# Reading the interface between a minibinder and cytochrome c

The starting design is a 63-residue minibinder that lays two helices against a mostly helical face of Bradyrhizobium cytochrome c, while its N-terminal tail follows a target loop.

Target sequence: MKLRGYSVALLMVCSLAPLAIAQSGQSNLNASPTNEQYVPRLGDIMIAVQTRHIKLWFAGKAQNWDLAAYELRQLKAGLLEAALLYEGIPVSNVTTMTKPVQSISDAIDAKDGKRFAKAVGELTDGCNSCHQTMQRGFVVIQTPTAGPFGDRSFAPSKKP

Starting design: MKKRKKLTKEEFKELVKLLKDQKENMGDDPDDEEQYYRLATRLIHLAPKGWGVDVLYNELLRR

A model of the two together, with the target as the first chain:
Amino acid sequence: MKLRGYSVALLMVCSLAPLAIAQSGQSNLNASPTNEQYVPRLGDIMIAVQTRHIKLWFAGKAQNWDLAAYELRQLKAGLLEAALLYEGIPVSNVTTMTKPVQSISDAIDAKDGKRFAKAVGELTDGCNSCHQTMQRGFVVIQTPTAGPFGDRSFAPSKKP
Amino acid sequence: MKKRKKLTKEEFKELVKLLKDQKENMGDDPDDEEQYYRLATRLIHLAPKGWGVDVLYNELLRR
């Protein structure tokens, strides 16, 4: 008679594991925005920034001012991300670059291609100044001479 | 390169100013919004001691 009650008790043990998993999953969903599982490498951030610099240039050259504004915001965000994630990126170098960024924004708002090209040149100088400060003067950025995106149209889209 | 763990008060104030400008010039693109809030959250967690959490929330995270 005691052995029969024993067999029923063993079946109840297997039901506890799903509850622990569910509570653990809920804790992960409420995890702080400081989740450290993914932090991009500085080199990956700079590759993305370089891509935005190229797209910004060709967008403005094609007078696609909506695309130029978008690429400028993405470029600025990449510079901010580098400074937020890496101690070796001086905050002052990023804040100094706000002047050429504003000049590009003003040229986009004015739809002025000549001012745009000059302002992107100033931003490009800022890129190289920071690389020199970081003992990476062998990394030289120039305004693009050719586009690497053979599958991309930079022409403005037709508005509805 | 060494991950950033802290900011000076001056550095923090400058980055708050830049991120507020980013928010004000943000398009209505969901990618811009997600990117902004990710950066703002990172900045708040680098705040020097003495900064009010409610003040930082209102300046950087509230829509």

The binder's helices cover the target's nonpolar Leu80, Leu84 and Val91 and form salt bridges with its Arg73, Lys76 and Glu81. Residues numbered above 63 always belong to the target, and lower numbers are the binder's unless marked otherwise.

All structures here are models, and the binding outcomes are predicted from them, not measured. Each variant is compared with the baseline, the best design so far.

## His45 to Leu

His45, in the second helix, has no steady contact with the target. What would you expect leucine here to do to binding?

Probably nothing: the prediction is about the same, and the baseline stays. Leu45 also makes no lasting contact, which likely explains the result.

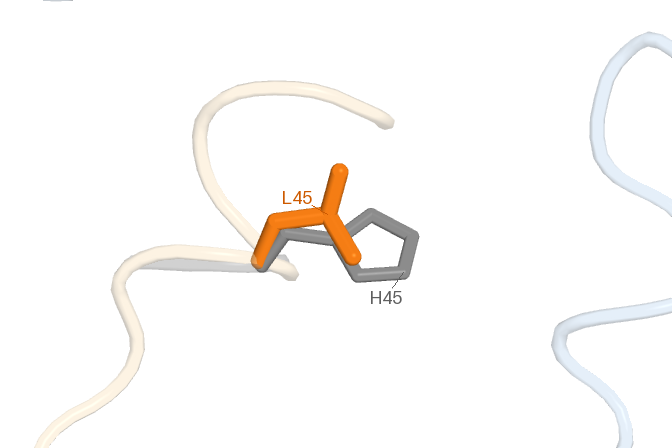
His45 to Leu, with the old binder overlaid on the new pose, the old side chain gray and the new orange; target residues, elsewhere blue, are too distant to draw. The close-ups each come from a single predicted structure, whose polar contacts are dashed; a bond that most other predictions lack is treated as absent in the text.

## Lys2 to Leu and Glu14 to Leu

In the tail, Lys2 forms a salt bridge and a backbone hydrogen bond with target Glu87. Glu14, in the first helix, touches target Thr95. What verdict describes binding when both become leucine?

Decline, the model predicts. Leu14 still touches Thr95, but Leu2 trades Glu87 for Tyr86 and the binder shifts. Losing the tail's polar links is a plausible cause, though neither mutation is tested alone.

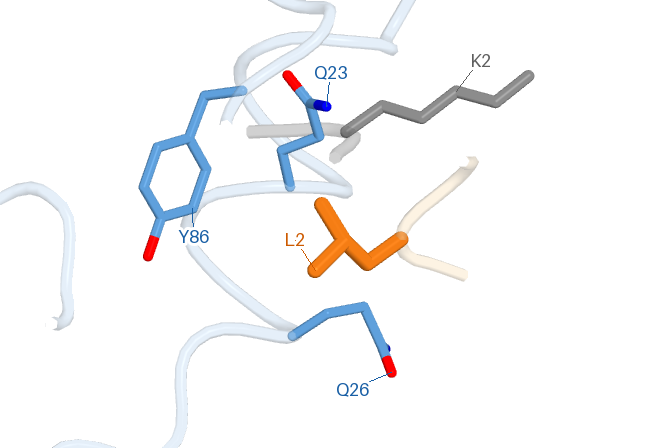
Lys2 to Leu, with the old binder overlaid on the new pose, near target Gln23, Gln26 and Tyr86.

## Arg4 to Met and Leu18 to Val

The tail's Arg4 hydrogen-bonds to the target backbone at Ala83, Tyr86 and Ile89. Leu18, in the first helix, rests against Leu80, Thr95 and Thr98. Is this pair of mutations affinity-enhancing, affinity-reducing or affinity-neutral?

Affinity-reducing, by prediction. Met4 only grazes Glu87, Val18 loses Thr95, and the pose moves. Methionine's side chain cannot donate arginine's hydrogen bonds, which may account for much of the loss.

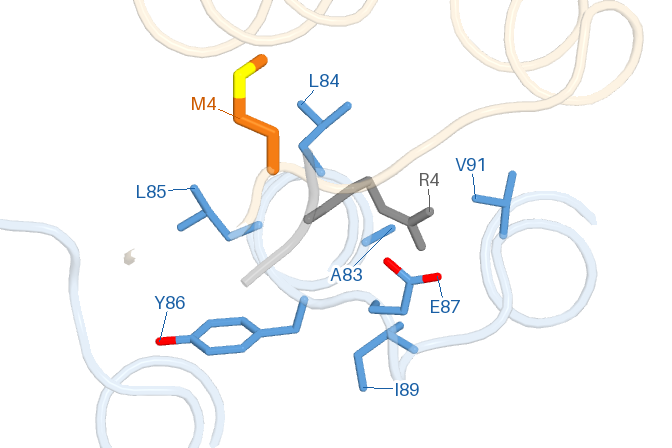
Arg4 to Met beside target Ala83 through Glu87, Ile89 and Val91.

## Leu18 to Gln and Leu39 to Phe

Leu18 lies over target Leu80, Thr95 and Thr98, while Leu39, in the second helix, meets Ala77, Glu81 and Leu84. What do a polar amide and an aromatic ring in their places do to binding?

They leave predicted binding about unchanged and are not kept. Gln18 hydrogen-bonds to Thr98 and Phe39 adds Leu80, but Gln22 and Gln35 lose hydrogen bonds, so gains and losses may cancel.

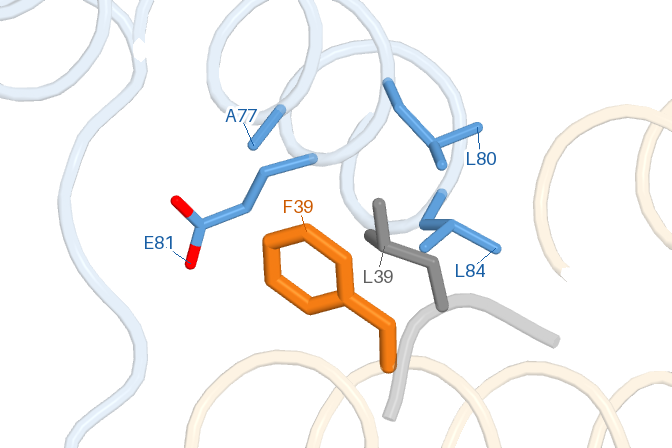
Leu39 to Phe among target Ala77, Leu80, Glu81 and Leu84.

## Arg4 to Trp

Besides bonding to the target backbone, Arg4 leans against Leu84, Tyr86 and Glu87. What would you expect from tryptophan here?

Much weaker binding is predicted. Trp4 finds no stable contact, the binder shifts, and Met1 loses contacts too. Lys5 picks up some of the backbone bonds, apparently without making up for arginine. The rigid ring probably cannot reproduce arginine's fan of hydrogen-bond donors.

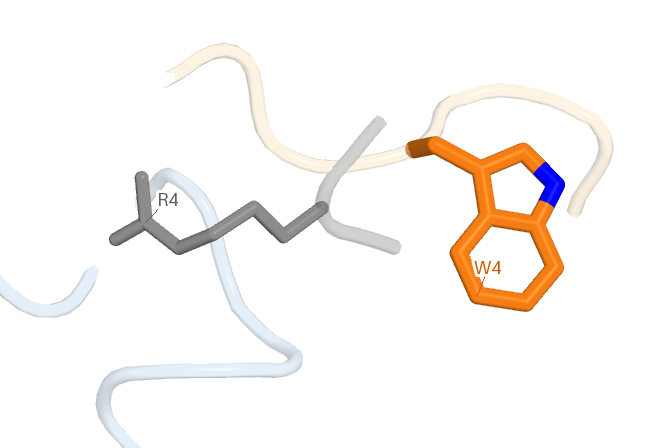
Arg4 to Trp, with the old binder overlaid on the new pose and no target residue near enough to draw.

## Lys3 to Ile and Asp32 to Glu

Lys3 touches the target's Val39 and Tyr86. Asp32, in the second helix, pairs with Arg73 and hydrogen-bonds to Gln74. What follows for binding when they become isoleucine and glutamate?

Improvement is predicted, and this variant becomes the baseline. Ile3 rests on Tyr86, while Glu32 keeps the salt bridge and lies along Arg73, giving up Gln74. Isoleucine may suit its aromatic neighbour, and the longer acid may fit Arg73 better, but their contributions cannot be separated.

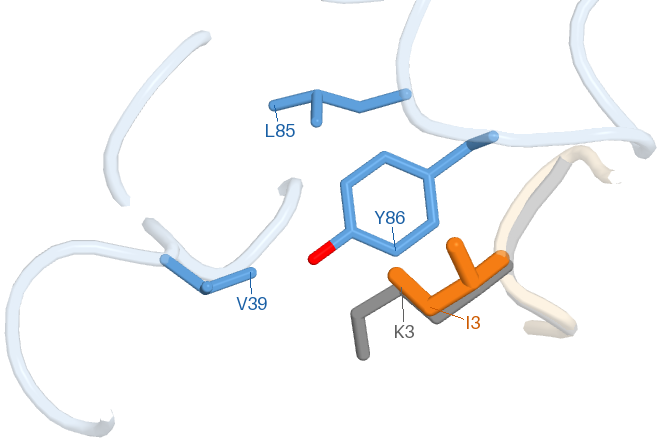
Lys3 to Ile with target Val39, Leu85 and Tyr86.

## Leu7 to Val

Leu7, in the loop before the first helix, only brushes target Val91. Would valine enhance affinity, reduce it or be neutral?

It is neutral in the model, so leucine stays. The shorter Val7 has no steady contact, but there was probably little to lose.

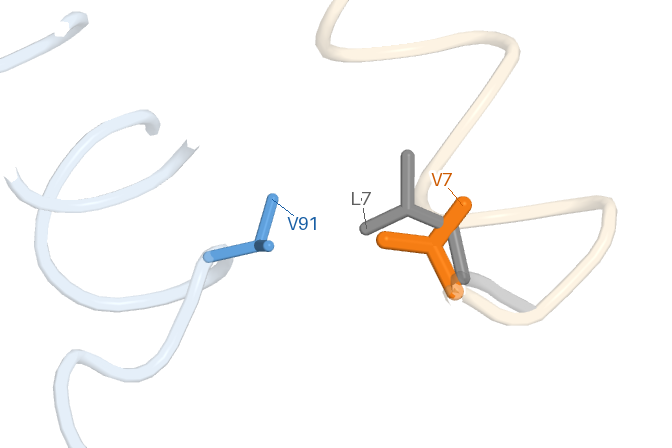
Leu7 to Val near target Val91.

## Gln35 to Glu

Gln35, in the second helix, sits against target Ala77. What does turning its amide into an acid do to binding?

Computed binding stays about the same, and the baseline holds. Glu35 keeps Ala77 but brings a negative charge near Glu81, a repulsion that seems tolerated.

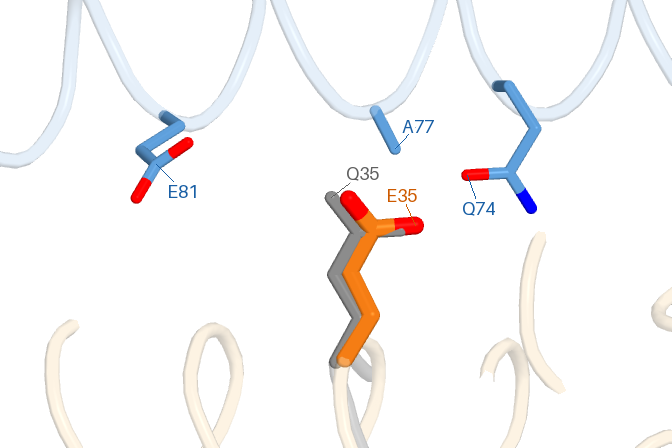
Gln35 to Glu with target Gln74, Ala77 and Glu81.

## Leu15 to Val, Leu19 to Phe, Asp21 to Phe and Gln22 to His

Along the first helix, Leu15 touches target Val91, Leu19 touches Leu80, Asp21 pairs with Lys76, and Gln22 skims Ala77 and Leu80. How would you expect these four mutations to affect binding?

They probably weaken it, according to the model. Phe19 adds Leu84 and His22 meets Lys76, but Val15 makes only faint contact and Phe21 cannot form the salt bridge. Either loss could outweigh the additions.

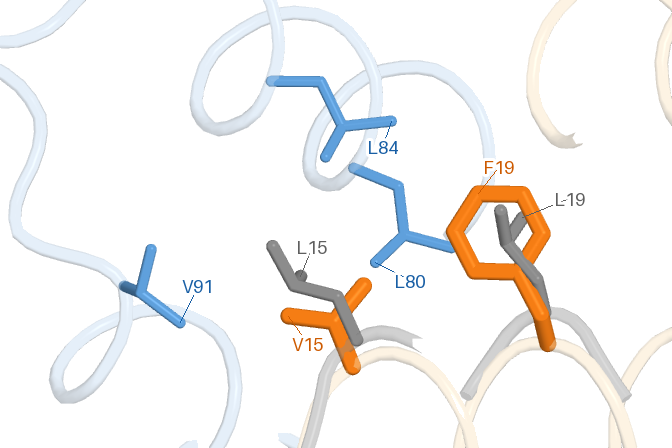
Leu15 to Val and Leu19 to Phe against target Leu80, Leu84 and Val91.

## Arg4 to Asn

In this baseline, Arg4 bonds to the target backbone at Ala83, Tyr86, Glu87 and Ile89. Which word describes binding with asparagine, another hydrogen-bond donor?

Decline, and the predicted drop is large. Asn4 scarcely reaches Glu87, and Lys5 again takes over backbone bonds. Polarity alone seems insufficient without arginine's length and charged tip.

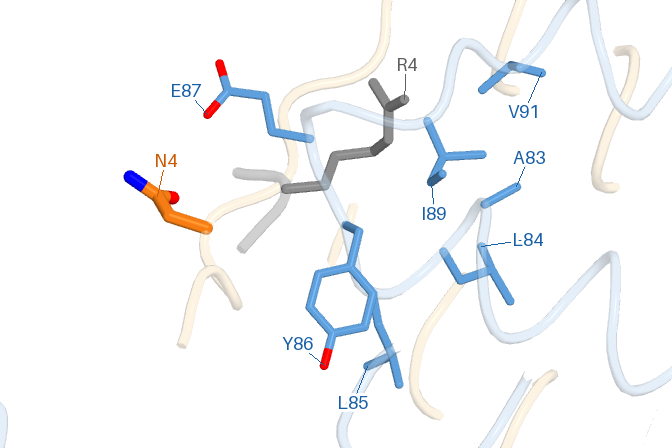
Arg4 to Asn beside target Ala83 through Glu87, Ile89 and Val91.

## Leu7 to Phe

Leu7 still makes only glancing contact with target Val91. Is phenylalanine here affinity-enhancing, affinity-reducing or affinity-neutral?

Affinity-enhancing, the model says, and Phe7 joins the baseline. Its ring reaches target Leu84. Since the smaller valine makes no difference, the likely benefit is extra reach onto the nonpolar patch.

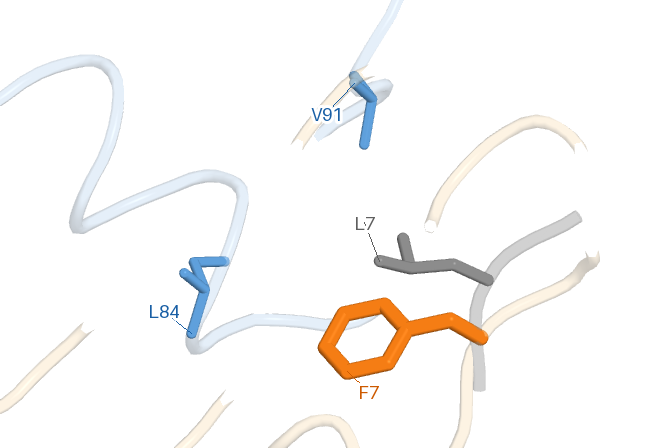
Leu7 to Phe with target Leu84 and Val91.

## Phe7 to Asp and Glu14 to Ala

Phe7 now covers target Leu84, while Glu14 touches Val91 and hydrogen-bonds to Thr95. What do aspartate and alanine here do to binding?

They greatly impair predicted binding. Asp7 has no steady partner, and Ala14 hardly reaches Val91 or Thr95. A short acid probably suits the nonpolar patch poorly, though the lost hydrogen bond may also matter.

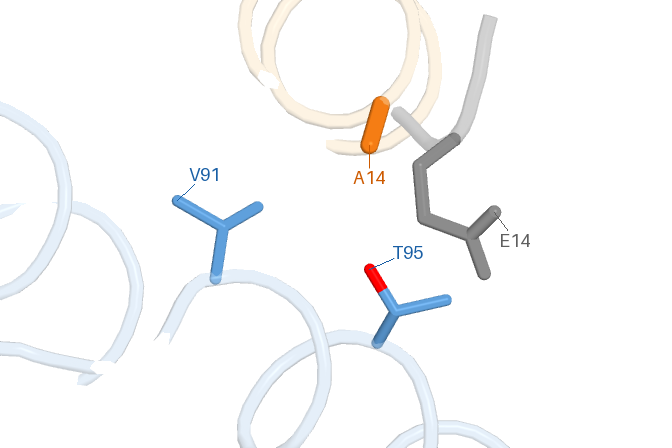
Glu14 to Ala near target Val91 and Thr95.

## Gln35 to Tyr

Gln35 currently hydrogen-bonds to target Glu81 and the backbone of Ala77. What, if anything, would you expect tyrosine to do to binding?

Probably nothing: the prediction is level with the baseline, which stays. Tyr35 lies against both residues and keeps a hydrogen bond to Glu81, apparently an even exchange.

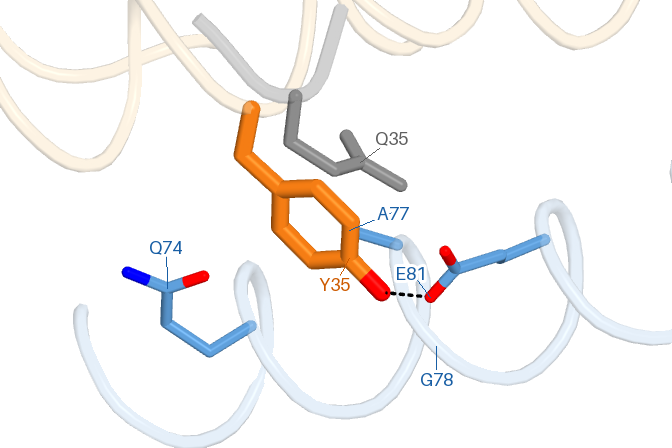
Gln35 to Tyr with target Gln74, Ala77, Gly78 and Glu81.

## Gly27 to Asp and Glu32 to Val

Gly27, in the loop between the helices, lightly touches target Arg73, the salt-bridge partner of Glu32. Which verdict sums up the effect of these mutations on binding?

None, as predicted, and neither is kept. Val32 rests against Arg73 and Ala77, while Asp27 and Asp29 now pair with Arg73. The compensating charge can apparently come from more than one position.

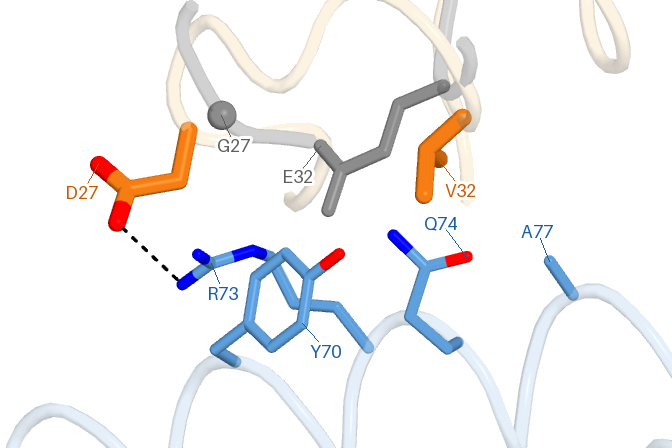
Glu32 to Val and Gly27 to Asp around target Tyr70, Arg73, Gln74 and Ala77.

## Leu43 to Ala

Leu43, in the second helix, contacts target Leu84. Would you class trimming it to alanine as enhancing, reducing or neutral for affinity?

Neutral in the prediction, so the baseline is unchanged. Ala43 only skims Leu84, suggesting that this contact is dispensable when other binder residues surround the same spot.

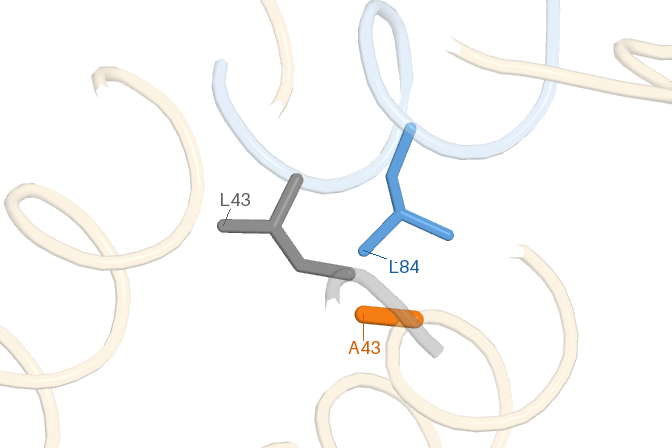
Leu43 to Ala beside target Leu84.

## Glu14 to Gln, Leu15 to Tyr, Gln35 to Tyr and Leu43 to Ala

Glu14 meets target Val91 and Thr95, Leu15 touches Leu84 and Val91, Gln35 bonds to Ala77 and Glu81, and Leu43 contacts Leu84. What do these mutations together do to binding?

They enhance predicted binding, and all four enter the baseline. Tyr15 spans Leu80, Leu84 and Val91 and hydrogen-bonds to the Leu80 backbone. Gln14 keeps the bond to Thr95, Tyr35 bonds to Glu81, and Ala43 grazes Leu84.

The mutations at 35 and 43 are each neutral alone, which points toward 14 and 15. Tyr15, combining a broad ring with a hydroxyl, is an appealing explanation, but no variant isolates it.

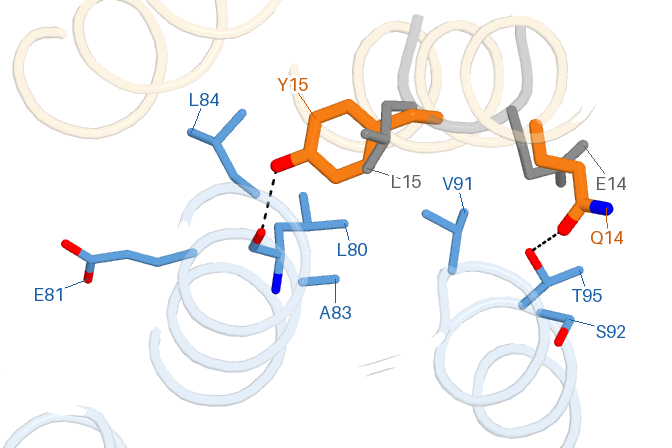
Leu15 to Tyr and Glu14 to Gln with target residues including Leu80, Leu84, Val91 and Thr95.

## Arg4 to Ile, Lys6 to Arg, Met26 to Gln and Arg42 to His

Arg4 bonds to the target backbone around its loop. In the binder's loops, Lys6 has no steady partner and Met26 brushes Arg73, while Arg42 in the second helix lies against Leu84 and Leu85. What would you expect of binding after these mutations?

It is predicted to be far weaker. Ile4 touches Leu85 and Glu87 but makes no hydrogen bonds, and His42 keeps only Leu84. Arg6 and Gln26 behave like their predecessors. Losing Arg4 is the likeliest cause, given the single mutations there.

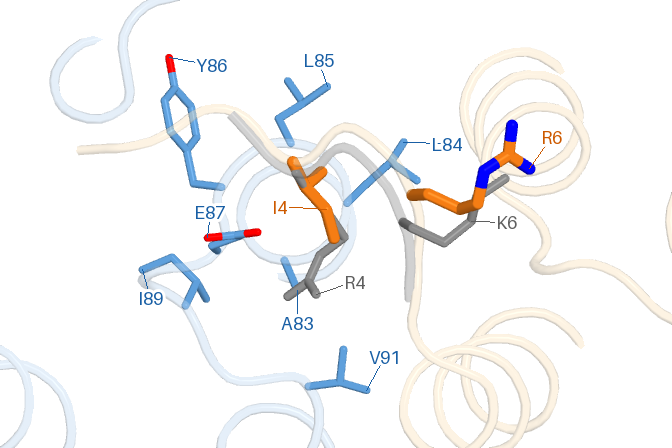
Arg4 to Ile and Lys6 to Arg beside target Ala83 through Glu87, Ile89 and Val91.

## Lys2 to Arg, Glu11 to Pro, Tyr35 to Phe and Leu39 to Phe

Lys2 shares a backbone hydrogen bond with target Glu87, and Glu11, in the first helix, touches Val91. Tyr35 bonds to Glu81, and Leu39 meets Glu81 and Leu84. What verdict describes this variant's binding?

Decline, predicted to be steep. The model cannot place the binder reliably, so contacts offer no explanation. Proline may disturb the helix and Phe35 lacks the bonding hydroxyl, but neither is established as the cause.

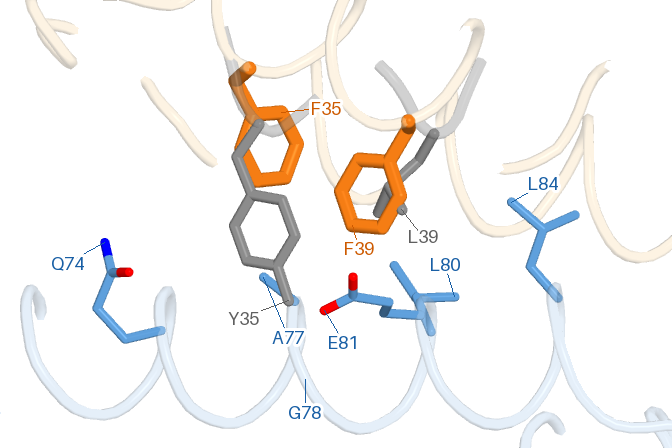
Leu39 to Phe and Tyr35 to Phe with target residues including Ala77, Leu80, Glu81 and Leu84.

## The resulting design and what the target favors

The best design carries Lys3 to Ile, Leu7 to Phe, Glu14 to Gln, Leu15 to Tyr, Asp32 to Glu, Gln35 to Tyr and Leu43 to Ala. It is predicted to bind far better than the start, with a confidently modelled interface.

Final sequence: MKIRKKFTKEEFKQYVKLLKDQKENMGDDPDEEEYYYRLATRAIHLAPKGWGVDVLYNELLRR

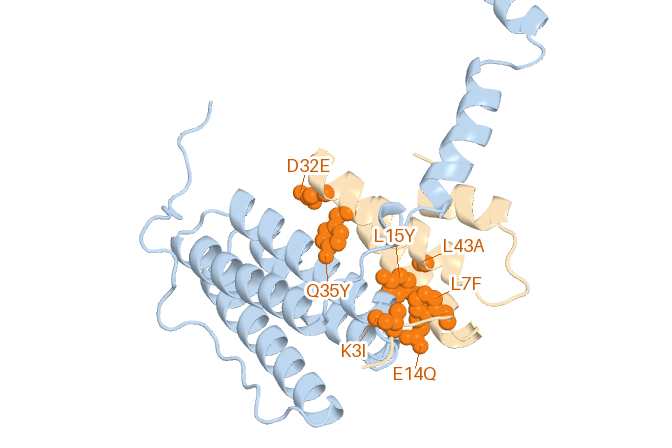
The whole final complex, with the target pale blue, the binder pale orange and side chains that differ from the start as orange spheres.

Above all, the predictions favor arginine at binder position 4, where it reaches the target backbone at Ala83 and Ile89. Every variant replacing it fares worse. Over the target's Leu80, Leu84 and Val91, they favor aromatic side chains: phenylalanine at 7 and, less certainly, tyrosine at 15, supported by Leu18 and Leu39.

Around that patch, the favored design offers polar partners: an acid near target Arg73, Asp21 for Lys76, Arg38 for Glu81, and a hydrogen-bonding side chain at 14 for Thr95. Positions 35, 43 and 45 tolerate the single mutations tried. On the less direct evidence of combined mutations, the predictions disfavor leucine at 2, an acid at 7, small side chains at 14 and 15, loss of the acid at 21, and proline in the first helix.